Mutations in a nanobody against a Xanthomonas arboricola CN hydrolase domain-containing protein

Target sequence: MKLTAAQILSTPGQIEENISKHLDVIRLAASRGADVLVFPELSLTGYEPELAQALAVQPADQRFDQFQLASDRHGMLIAVGVPTKGAKGTEISMLCFQPGQKRTSYSKCQPPVKLIQP

Starting nanobody, numbered sequentially along the chain: QVKLQQSGGGLVQPGGSLRLSCAASESISSDNLMGWYRQAPGNQRELVATITADGDPDYADSVKGRFTISRDNAKNTVYLQMNNLEPGDTAVYYCNLLELDDDGGAIFYWGQGTQVTVSS

Structure prediction before any mutation:
């Protein structure tokens, strides 16, 4: 079993552009024989903790169906980072895609956002 | 630092053909993904085709059967043969190289872009 932890420079707030970057990395990792590919926390939005509520998506967002197709095609577990809408507010989630299985999520509540002074 | 130099492109009539080329300026890792994207005015950049170092291609649905991606690893060059061109293929075409380092760092390189115009 080969595990790859990708580091990716996401474009802040541009979820669709970032999905395209992720799919390219998935394609390359699969060609290198990866069985598991894990992206960083918030990889789909960039690290924008002050914007997480505005950027938060439903865990079932249909734009992520492309990751399930890639998981099925390559036989690969894929985990991507995104803020999600939860019952108690915005969560910081890893969405996991496995071949032939429903999408799952592993979440934590977003830490309180504070004003950051220089 | 790798630079991608594109050539080809231009103006053709519907039904015509063009071949795009993109060469890397320096040696690149043996494990990489090369590809072509395009962007029409007012649209987001979209994937056209990718090809692995082993020569395994993948295509957007809109170009399957009309476009062929290929590469020459000895020359670090990727090609896009575009046949049966349609006005909807009009765009700036960008070459792309993706490398992963041993720590999983993703590095994207982009060519300068070349205009393809399909006009009757």
């Amino acid at each position: 079993m080969k595990l790859t932890a990708a580091q990716i420079l996401s474009t802040p707030g541009q979820i669709e552009e970032n999905i395209s970057k992720h799919l390219d990395v998935i394609r390359l990792a699969a060609s290198r024989g990866a069985d598991v590919l894990v992206f960083p926390e918030l990889s789909l939005t960039g690290y924008e903790p002050e914007l997480a509520q505005a950027l938060a998506v439903q865990p079932a967002d249909q734009r992520f169906d492309q990751f399930q197709l890639a998981s099925d095609r390559h036989g690969m577990l894929i985990a991507v980072g995104v803020p999600t809408k939860g019952a108690k507010g915005t969560e910081i989630s890893m969405l996991c895609f496995q071949p032939g299985q429903k999408r799952t999520s592993y979440s934590k509540c977003q830490p309180p956002v504070k004003l950051i002074q220089p | 630092q790798v630079k991608l130099q594109q050539s080809g492109g231009g103006l053709v009539q519907p039904g015509g053909s063009l071949r795009l080329s993109c060469a890397a300026s320096e040696s690149i890792s043996s494990d990489n993904l090369m590809g072509w994207y395009r962007q029409a005015p007012g649209n987001q950049r979209e994937l056209v085709a990718t090809i692995t170092a082993d020569g395994d291609p993948d295509y957007a649905d809109s170009v399957k059967g009309r476009f062929t991606i290929s590469r020459d690893n000895a020359k670090n060059t990727v090609y896009l043969q575009m046949n049966n061109l349609e006005p909807g293929d009009t765009a700036v075409y960008y070459c792309n190289l993706l490398e992963l380092d041993d720590d999983g760092g993703a590095i994207f390189y982009w060519g300068q872009g070349t205009q393809v115009t399909v006009s009757s």

All structures and mutation effects here are computed predictions, not measurements.

Mutant 1. With proline in place of the binder's Phe108, affinity probably sinks far below that of the reference, the best design so far and for now the starting nanobody. Phe108, in CDR3, rests against Lys21, Asp24 and Val25 on a target helix. The mutant has no reliable pose, perhaps because proline cannot cover that surface and also constrains the backbone.

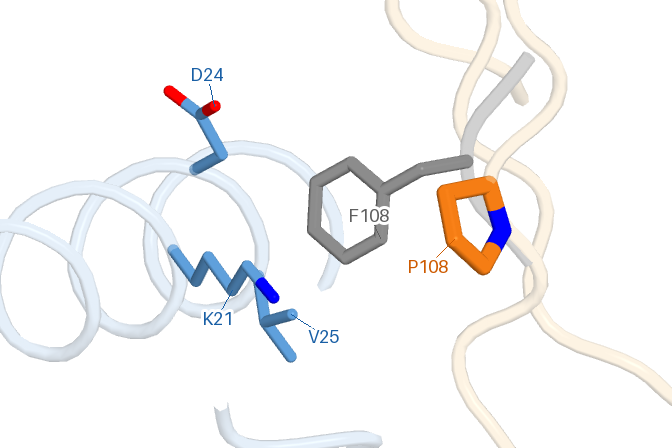
Proline in place of Phe108 by target Lys21, Asp24 and Val25, with the old side chain gray, the new one orange and target residues blue. The close-ups each come from a single predicted structure, whose polar contacts are dashed; only those that persist from model to model count as bonds in the text.

Mutant 2. Tyrosine in place of Leu33 and asparagine in place of Gly105: a worse predicted binder. In CDR1, Tyr33 keeps leucine's contacts with target Asp24, Arg27 and Leu28 and adds a hydrogen bond to Arg27. CDR3 position 105 only grazes target Gln7 either way. These contacts do not explain the loss.

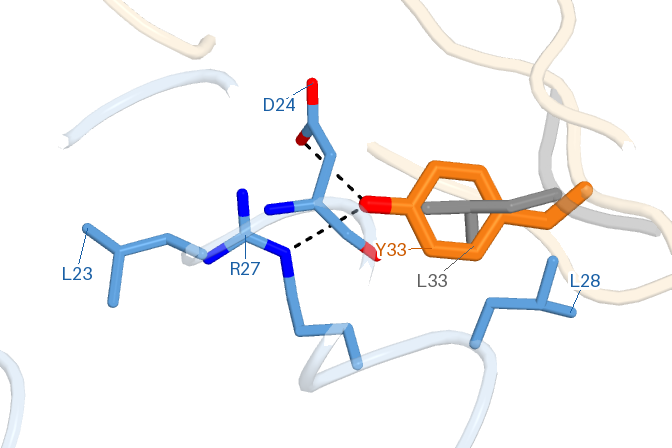
Tyrosine in place of Leu33, with target Leu23, Asp24, Arg27 and Leu28.

Mutant 3. As long as tyrosine in place of Leu33 is the only mutation, the binder is expected to underperform the reference badly. No dependable pose emerges, suggesting that the ring is too bulky for leucine's spot on the target helix. Asn105 may have softened the damage in mutant 2.

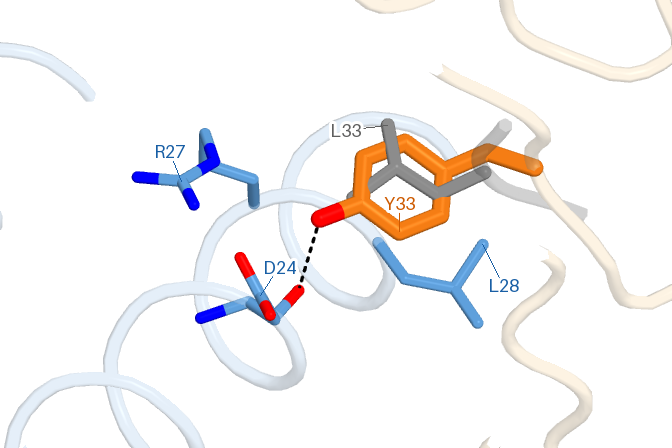
Tyrosine in place of Leu33, with target Asp24, Arg27 and Leu28.

Mutant 4. With tryptophan in place of Leu100 and phenylalanine in place of Asp102, both in CDR3, predicted affinity falls. Trp100 retains leucine's contacts with target Leu28 and Arg32 and also reaches Thr4, Ala6, Val25 and Ala29. Neither residue at 102 makes steady contact. The binder's Phe108 gains target Ile8, while its Thr52 leaves target Ser31. Broader packing does not rescue the pair, and either mutation could be responsible.

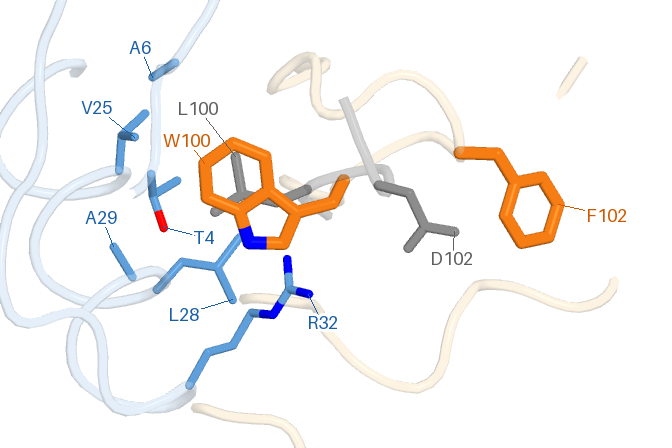
Tryptophan in place of Leu100 and phenylalanine in place of Asp102, with target Thr4, Ala6, Val25, Leu28, Ala29 and Arg32.

Mutant 5. After serine goes in place of Asn32 in CDR1, the binder shows a predicted loss in affinity. Both residues merely brush target Leu28, so the contacts offer no explanation.

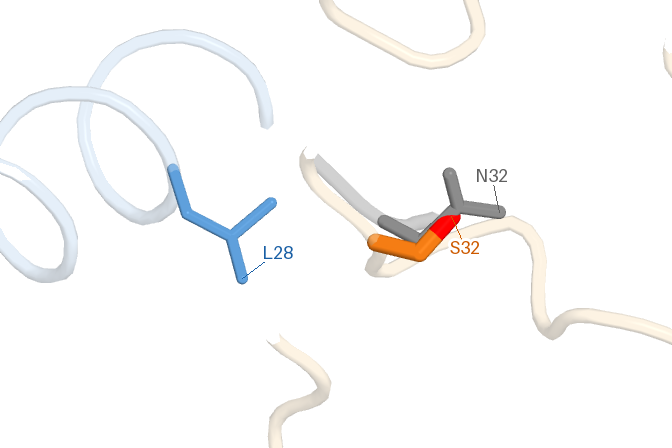
Serine in place of Asn32, near target Leu28.

Mutant 6. The variant with aspartate in place of Leu33 probably drops far below the reference in affinity. Its placement is uncertain. A carboxylate might pair with target Arg27, but it would also sit beside acidic Asp24 and nonpolar Leu28, both likely better served by leucine.

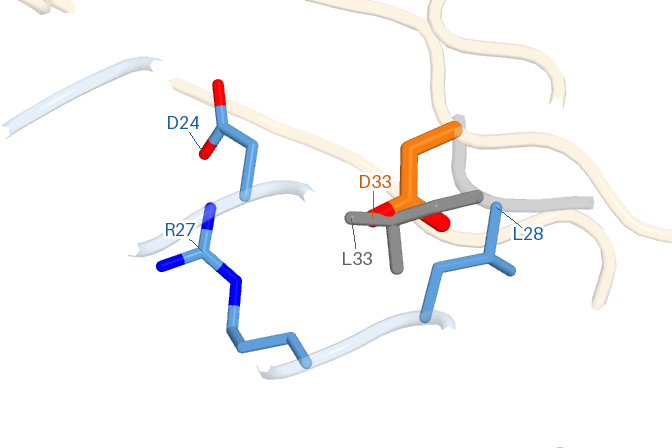
Aspartate in place of Leu33, with target Asp24, Arg27 and Leu28.

Mutant 7. Glycine in place of Pro57 and histidine in place of Phe108: a much worse predicted binder. No convincing complex forms. Pro57, in CDR2, hardly meets target Arg27, though glycine could loosen the loop. Histidine offers a smaller, more polar ring to the target's Lys21, Asp24 and Val25. The two effects cannot be separated.

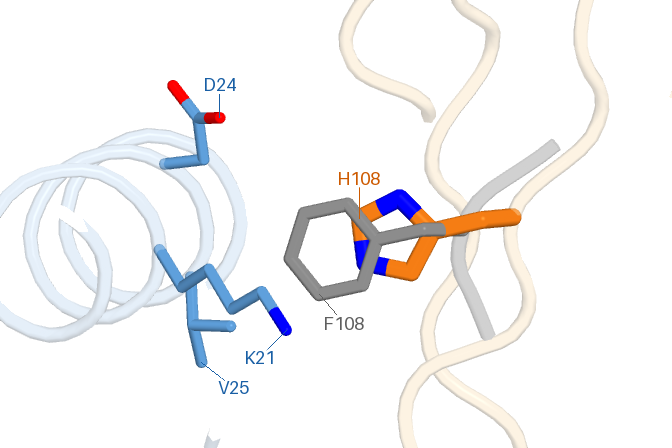
Histidine in place of Phe108, with target Lys21, Asp24 and Val25.

Mutant 8. As long as it carries alanine in place of Phe108, the binder is expected to trail the reference by a wide margin. The pose is again unresolved. Alanine lacks proline's backbone constraint, so the shared problem is probably the missing ring over target Val25 and the aliphatic stem of Lys21.

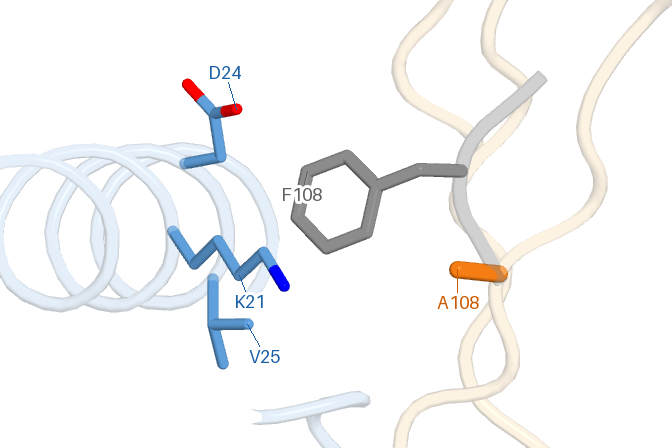
Alanine in place of Phe108, with target Lys21, Asp24 and Val25.

Mutant 9. With glutamate in place of Leu33, modelled affinity falls steeply. The nanobody finds no settled position. Reaching farther than aspartate does not help, which suggests that charge is unwelcome where leucine meets target Asp24, Arg27 and Leu28.

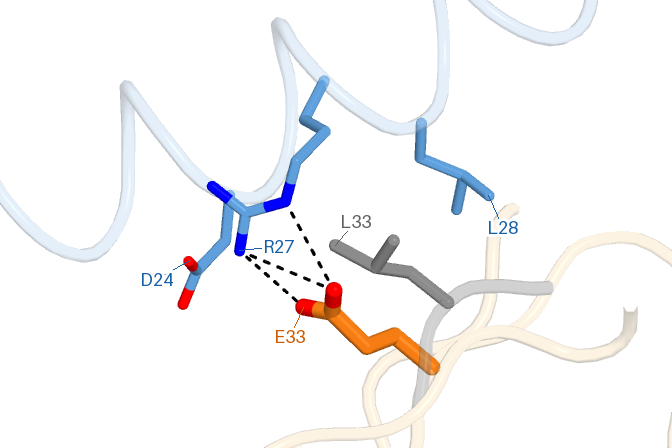
Glutamate in place of Leu33, with target Asp24, Arg27 and Leu28.

Mutant 10. After aspartate goes in place of Gly104 in CDR3, the binder shows a predicted gain in affinity. Glycine's backbone hydrogen bond with target Gln7 disappears, and Asp104 scarcely reaches that residue. Elsewhere, framework Tyr37 gains packing against target Ser20 and Lys21, and framework Gln44 against target Gln14. The binder's Leu33 leaves Leu28, its Thr52 leaves Ser31, and its Asp58 loses a salt bridge to Arg73. The benefit seems to come from a shifted pose that engages more framework. This mutant becomes the reference.

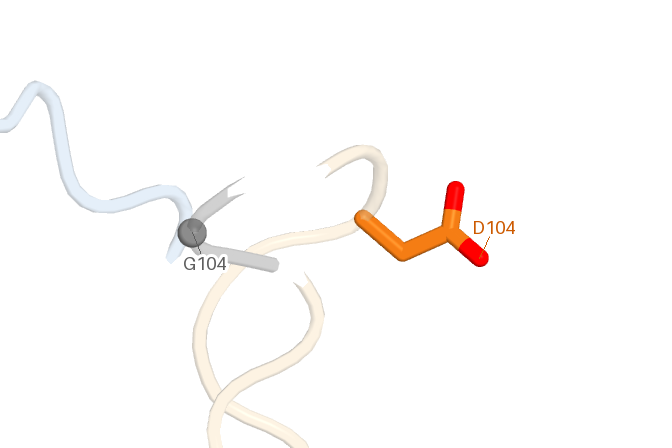
Aspartate in place of Gly104, with the old binder laid onto the new pose and no target residue near enough to draw.

Mutant 11. The variant with arginine in place of Leu33 probably sinks far below the new reference in affinity. Leu33 now contacts only target Asp24, a plausible partner for arginine, yet no credible pose results. With a larger ring and both charges faring poorly, the position appears to need a compact nonpolar side chain.

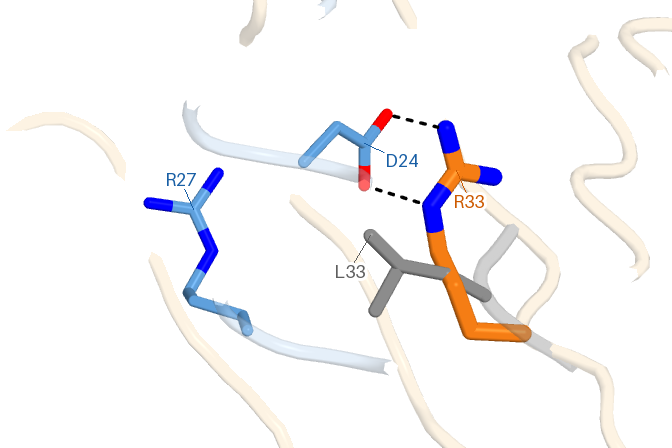
Arginine in place of Leu33, with target Asp24 and Arg27.

Mutant 12. Histidine in place of Asn96 and isoleucine in place of Leu98, both in CDR3: a far weaker binder by prediction. The complex is poorly defined. Asn96 only skims target Asp24, whereas Leu98 nestles against Asp24, Val25 and Leu28. Isoleucine's earlier branch might spoil that fit, or histidine might crowd it.

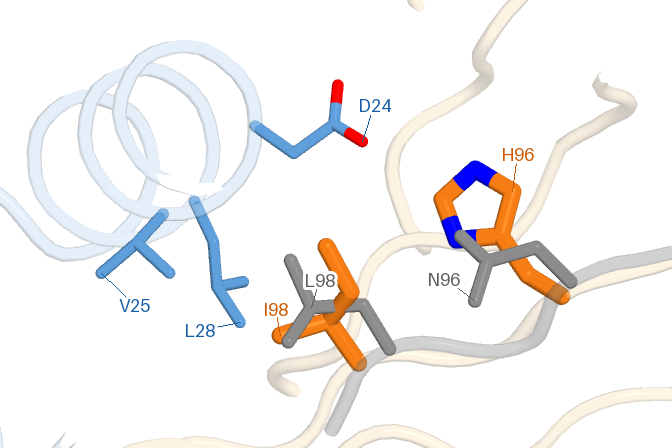
Histidine in place of Asn96 and isoleucine in place of Leu98, with target Asp24, Val25 and Leu28.

Mutant 13. As long as valine stands in place of Leu100, the binder is expected to underperform the reference severely. In the reference, Leu100 lies against target Leu28, Ala29 and Arg32, and its backbone hydrogen-bonds to Arg32. Valine loses both Ala29 and the hydrogen bond, probably because it is too short to seat the loop there.

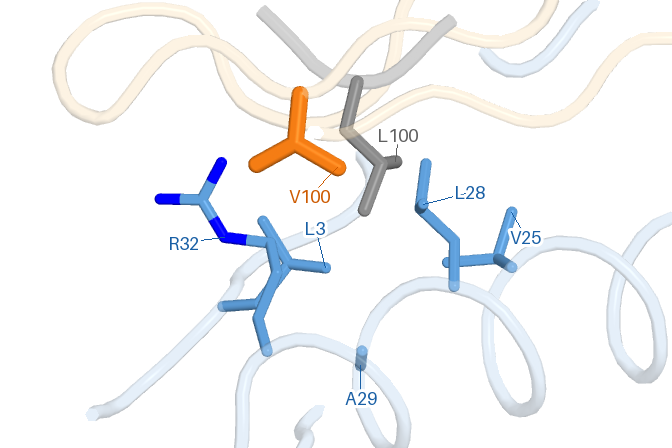
Valine in place of Leu100, with target Leu3, Val25, Leu28, Ala29 and Arg32.

Mutant 14. With glutamate in place of Asp102 and aspartate in place of Phe108, predicted affinity falls sharply. Glu102 keeps the salt bridge that Asp102 now makes to target Arg32 and adds one to Lys2. Asp108 gives up phenylalanine's packing against target Ile8, Lys21 and Val25, only grazing Leu9 and Lys21, and the binder's Tyr37 leaves target Ser20. Given mutants 1 and 8, the lost ring is the likelier cause, though it is not isolated here.

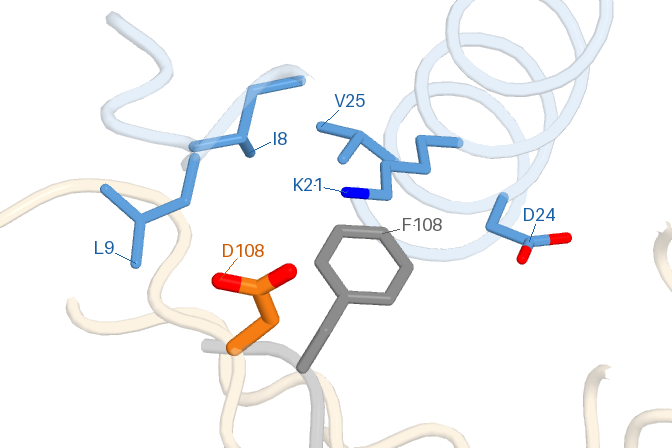
Aspartate in place of Phe108, with target Ile8, Leu9, Lys21, Asp24 and Val25.

Mutant 15. After isoleucine goes in place of Asp56 and proline in place of Leu98, the binder shows a large predicted loss in affinity. No trustworthy pose remains. Asp56, in CDR2, holds target Arg27 through a salt bridge and a backbone hydrogen bond, and isoleucine cannot supply the charge. Proline is unlikely to fill leucine's space against target Asp24, Val25 and Leu28. Either change could suffice.

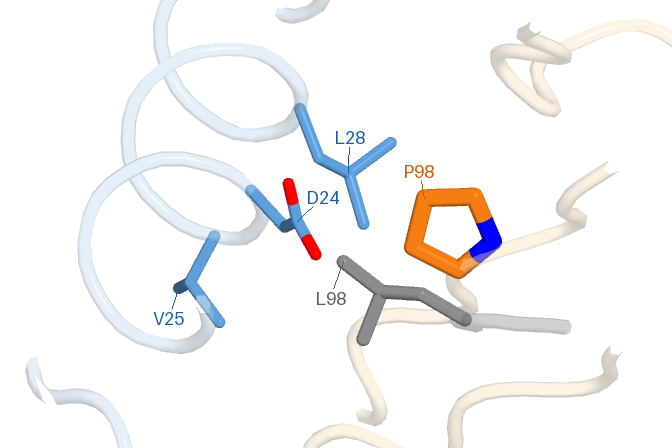
Proline in place of Leu98, with target Asp24, Val25 and Leu28.

Mutant 16. The variant with lysine in place of Asn32 and asparagine in place of Gly105 probably rises above the reference in affinity. As before, position 32 only brushes target Leu28, and position 105 target Gln7. However, the binder's Asp104 gains a backbone-to-backbone hydrogen bond with Gln7, and its Ala106 now meets target Ile8. CDR3 may sit better against this target loop, though neither mutation can be credited alone. Both carry forward in the new reference.

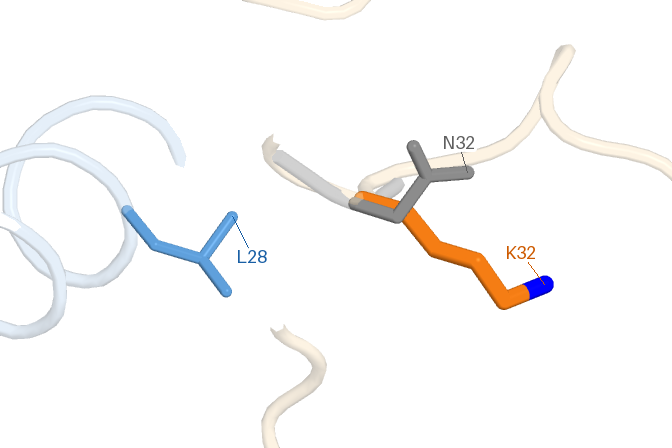
Lysine in place of Asn32, near target Leu28.

Mutant 17. Asparagine in place of Ala106 in CDR3: a worse predicted binder. Asn106 keeps the backbone pairing with target Gln7 and the Val25 contact, and adds a hydrogen bond to Gln7's backbone, but loses Ile8. The binder's Tyr37 gains a bond to the target's Ser20 backbone, and its Phe108 gains Asp24. However, Leu100 loses target Leu28, Ala29 and its bond to Arg32. The larger polar side chain may unseat the loop.

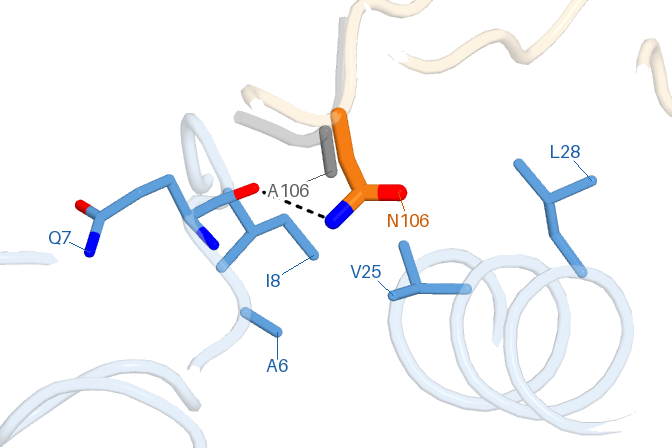
Asparagine in place of Ala106, with target Ala6, Gln7, Ile8, Val25 and Leu28.

Mutant 18. As long as it has valine in place of Leu100 and glutamate in place of Asp104, the binder is expected to lag far behind the reference. Val100 loses leucine's hold, only skimming target Leu28 and Arg32. Glu104 keeps the Gln7 backbone bond and moves from target Thr4 to Ala5. The binder's Leu33, Thr52 and Asp58 regain target Leu28, Ser31 and Arg27, respectively, while Tyr37 loses Ser20 and Lys21 and Gln44 loses a hydrogen bond to Gln14. This resembles a slide back toward the starting pose. Mutant 13 suggests valine alone could explain the drop.

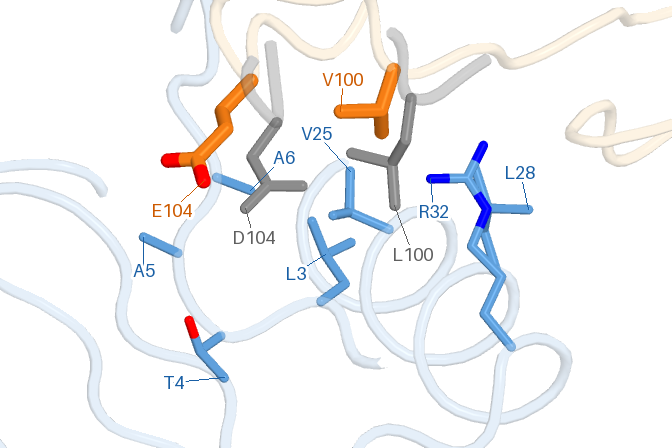
Valine in place of Leu100 and glutamate in place of Asp104, with target Leu3, Thr4, Ala5, Ala6, Val25, Leu28 and Arg32.

The best design is mutant 16, which carries Lys32, Asp104 and Asn105 and is predicted to bind far better than the starting nanobody: QVKLQQSGGGLVQPGGSLRLSCAASESISSDKLMGWYRQAPGNQRELVATITADGDPDYADSVKGRFTISRDNAKNTVYLQMNNLEPGDTAVYYCNLLELDDDDNAIFYWGQGTQVTVSS

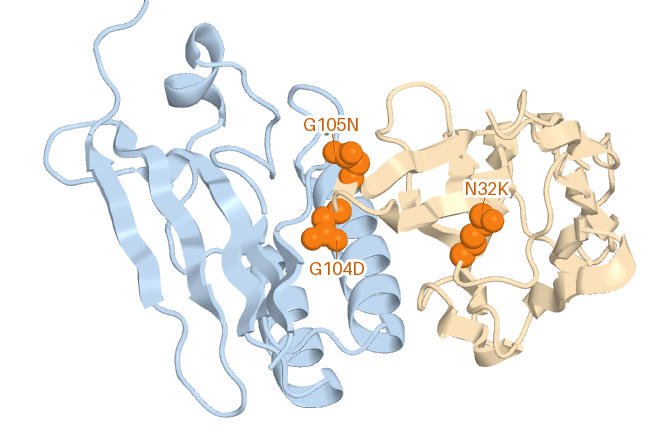
The final complex, with the target pale blue, the binder pale orange and side chains that differ from the start as orange spheres.

The predictions favor a binder that covers the target helix from Lys21 to Arg32 with well-fitted nonpolar side chains. Phe108 supplies a large hydrophobic ring for target Ile8, Lys21 and Val25. Leucines suit position 33 at target Asp24, position 100 at Leu28, Ala29 and Arg32, and probably position 98 between them, although that one is never mutated alone. A small alanine at 106 fits against target Ile8 and Val25, while the backbones of 104 and 106 pair with Gln7.

Polar contacts surround this core in the final model, though none of the following residues is tested singly. The binder's Asp31 and Asp56 form salt bridges to target Arg32 and Arg27, Thr50 hydrogen-bonds to Arg27, and Tyr37 to Asp24. Framework Gln44 and Arg45 engage the target's Gln14, Glu16 and Glu17.

The predictions favor changes at the edge of the interface, namely Asp104 and the Lys32 and Asn105 pair, which seem to act indirectly. They disfavor charge or aromatic bulk at 33, serine at 32, valine at 100, asparagine at 106 and loss of the ring at 108. An extra hydrogen bond or salt bridge does not appear to repay lost core packing.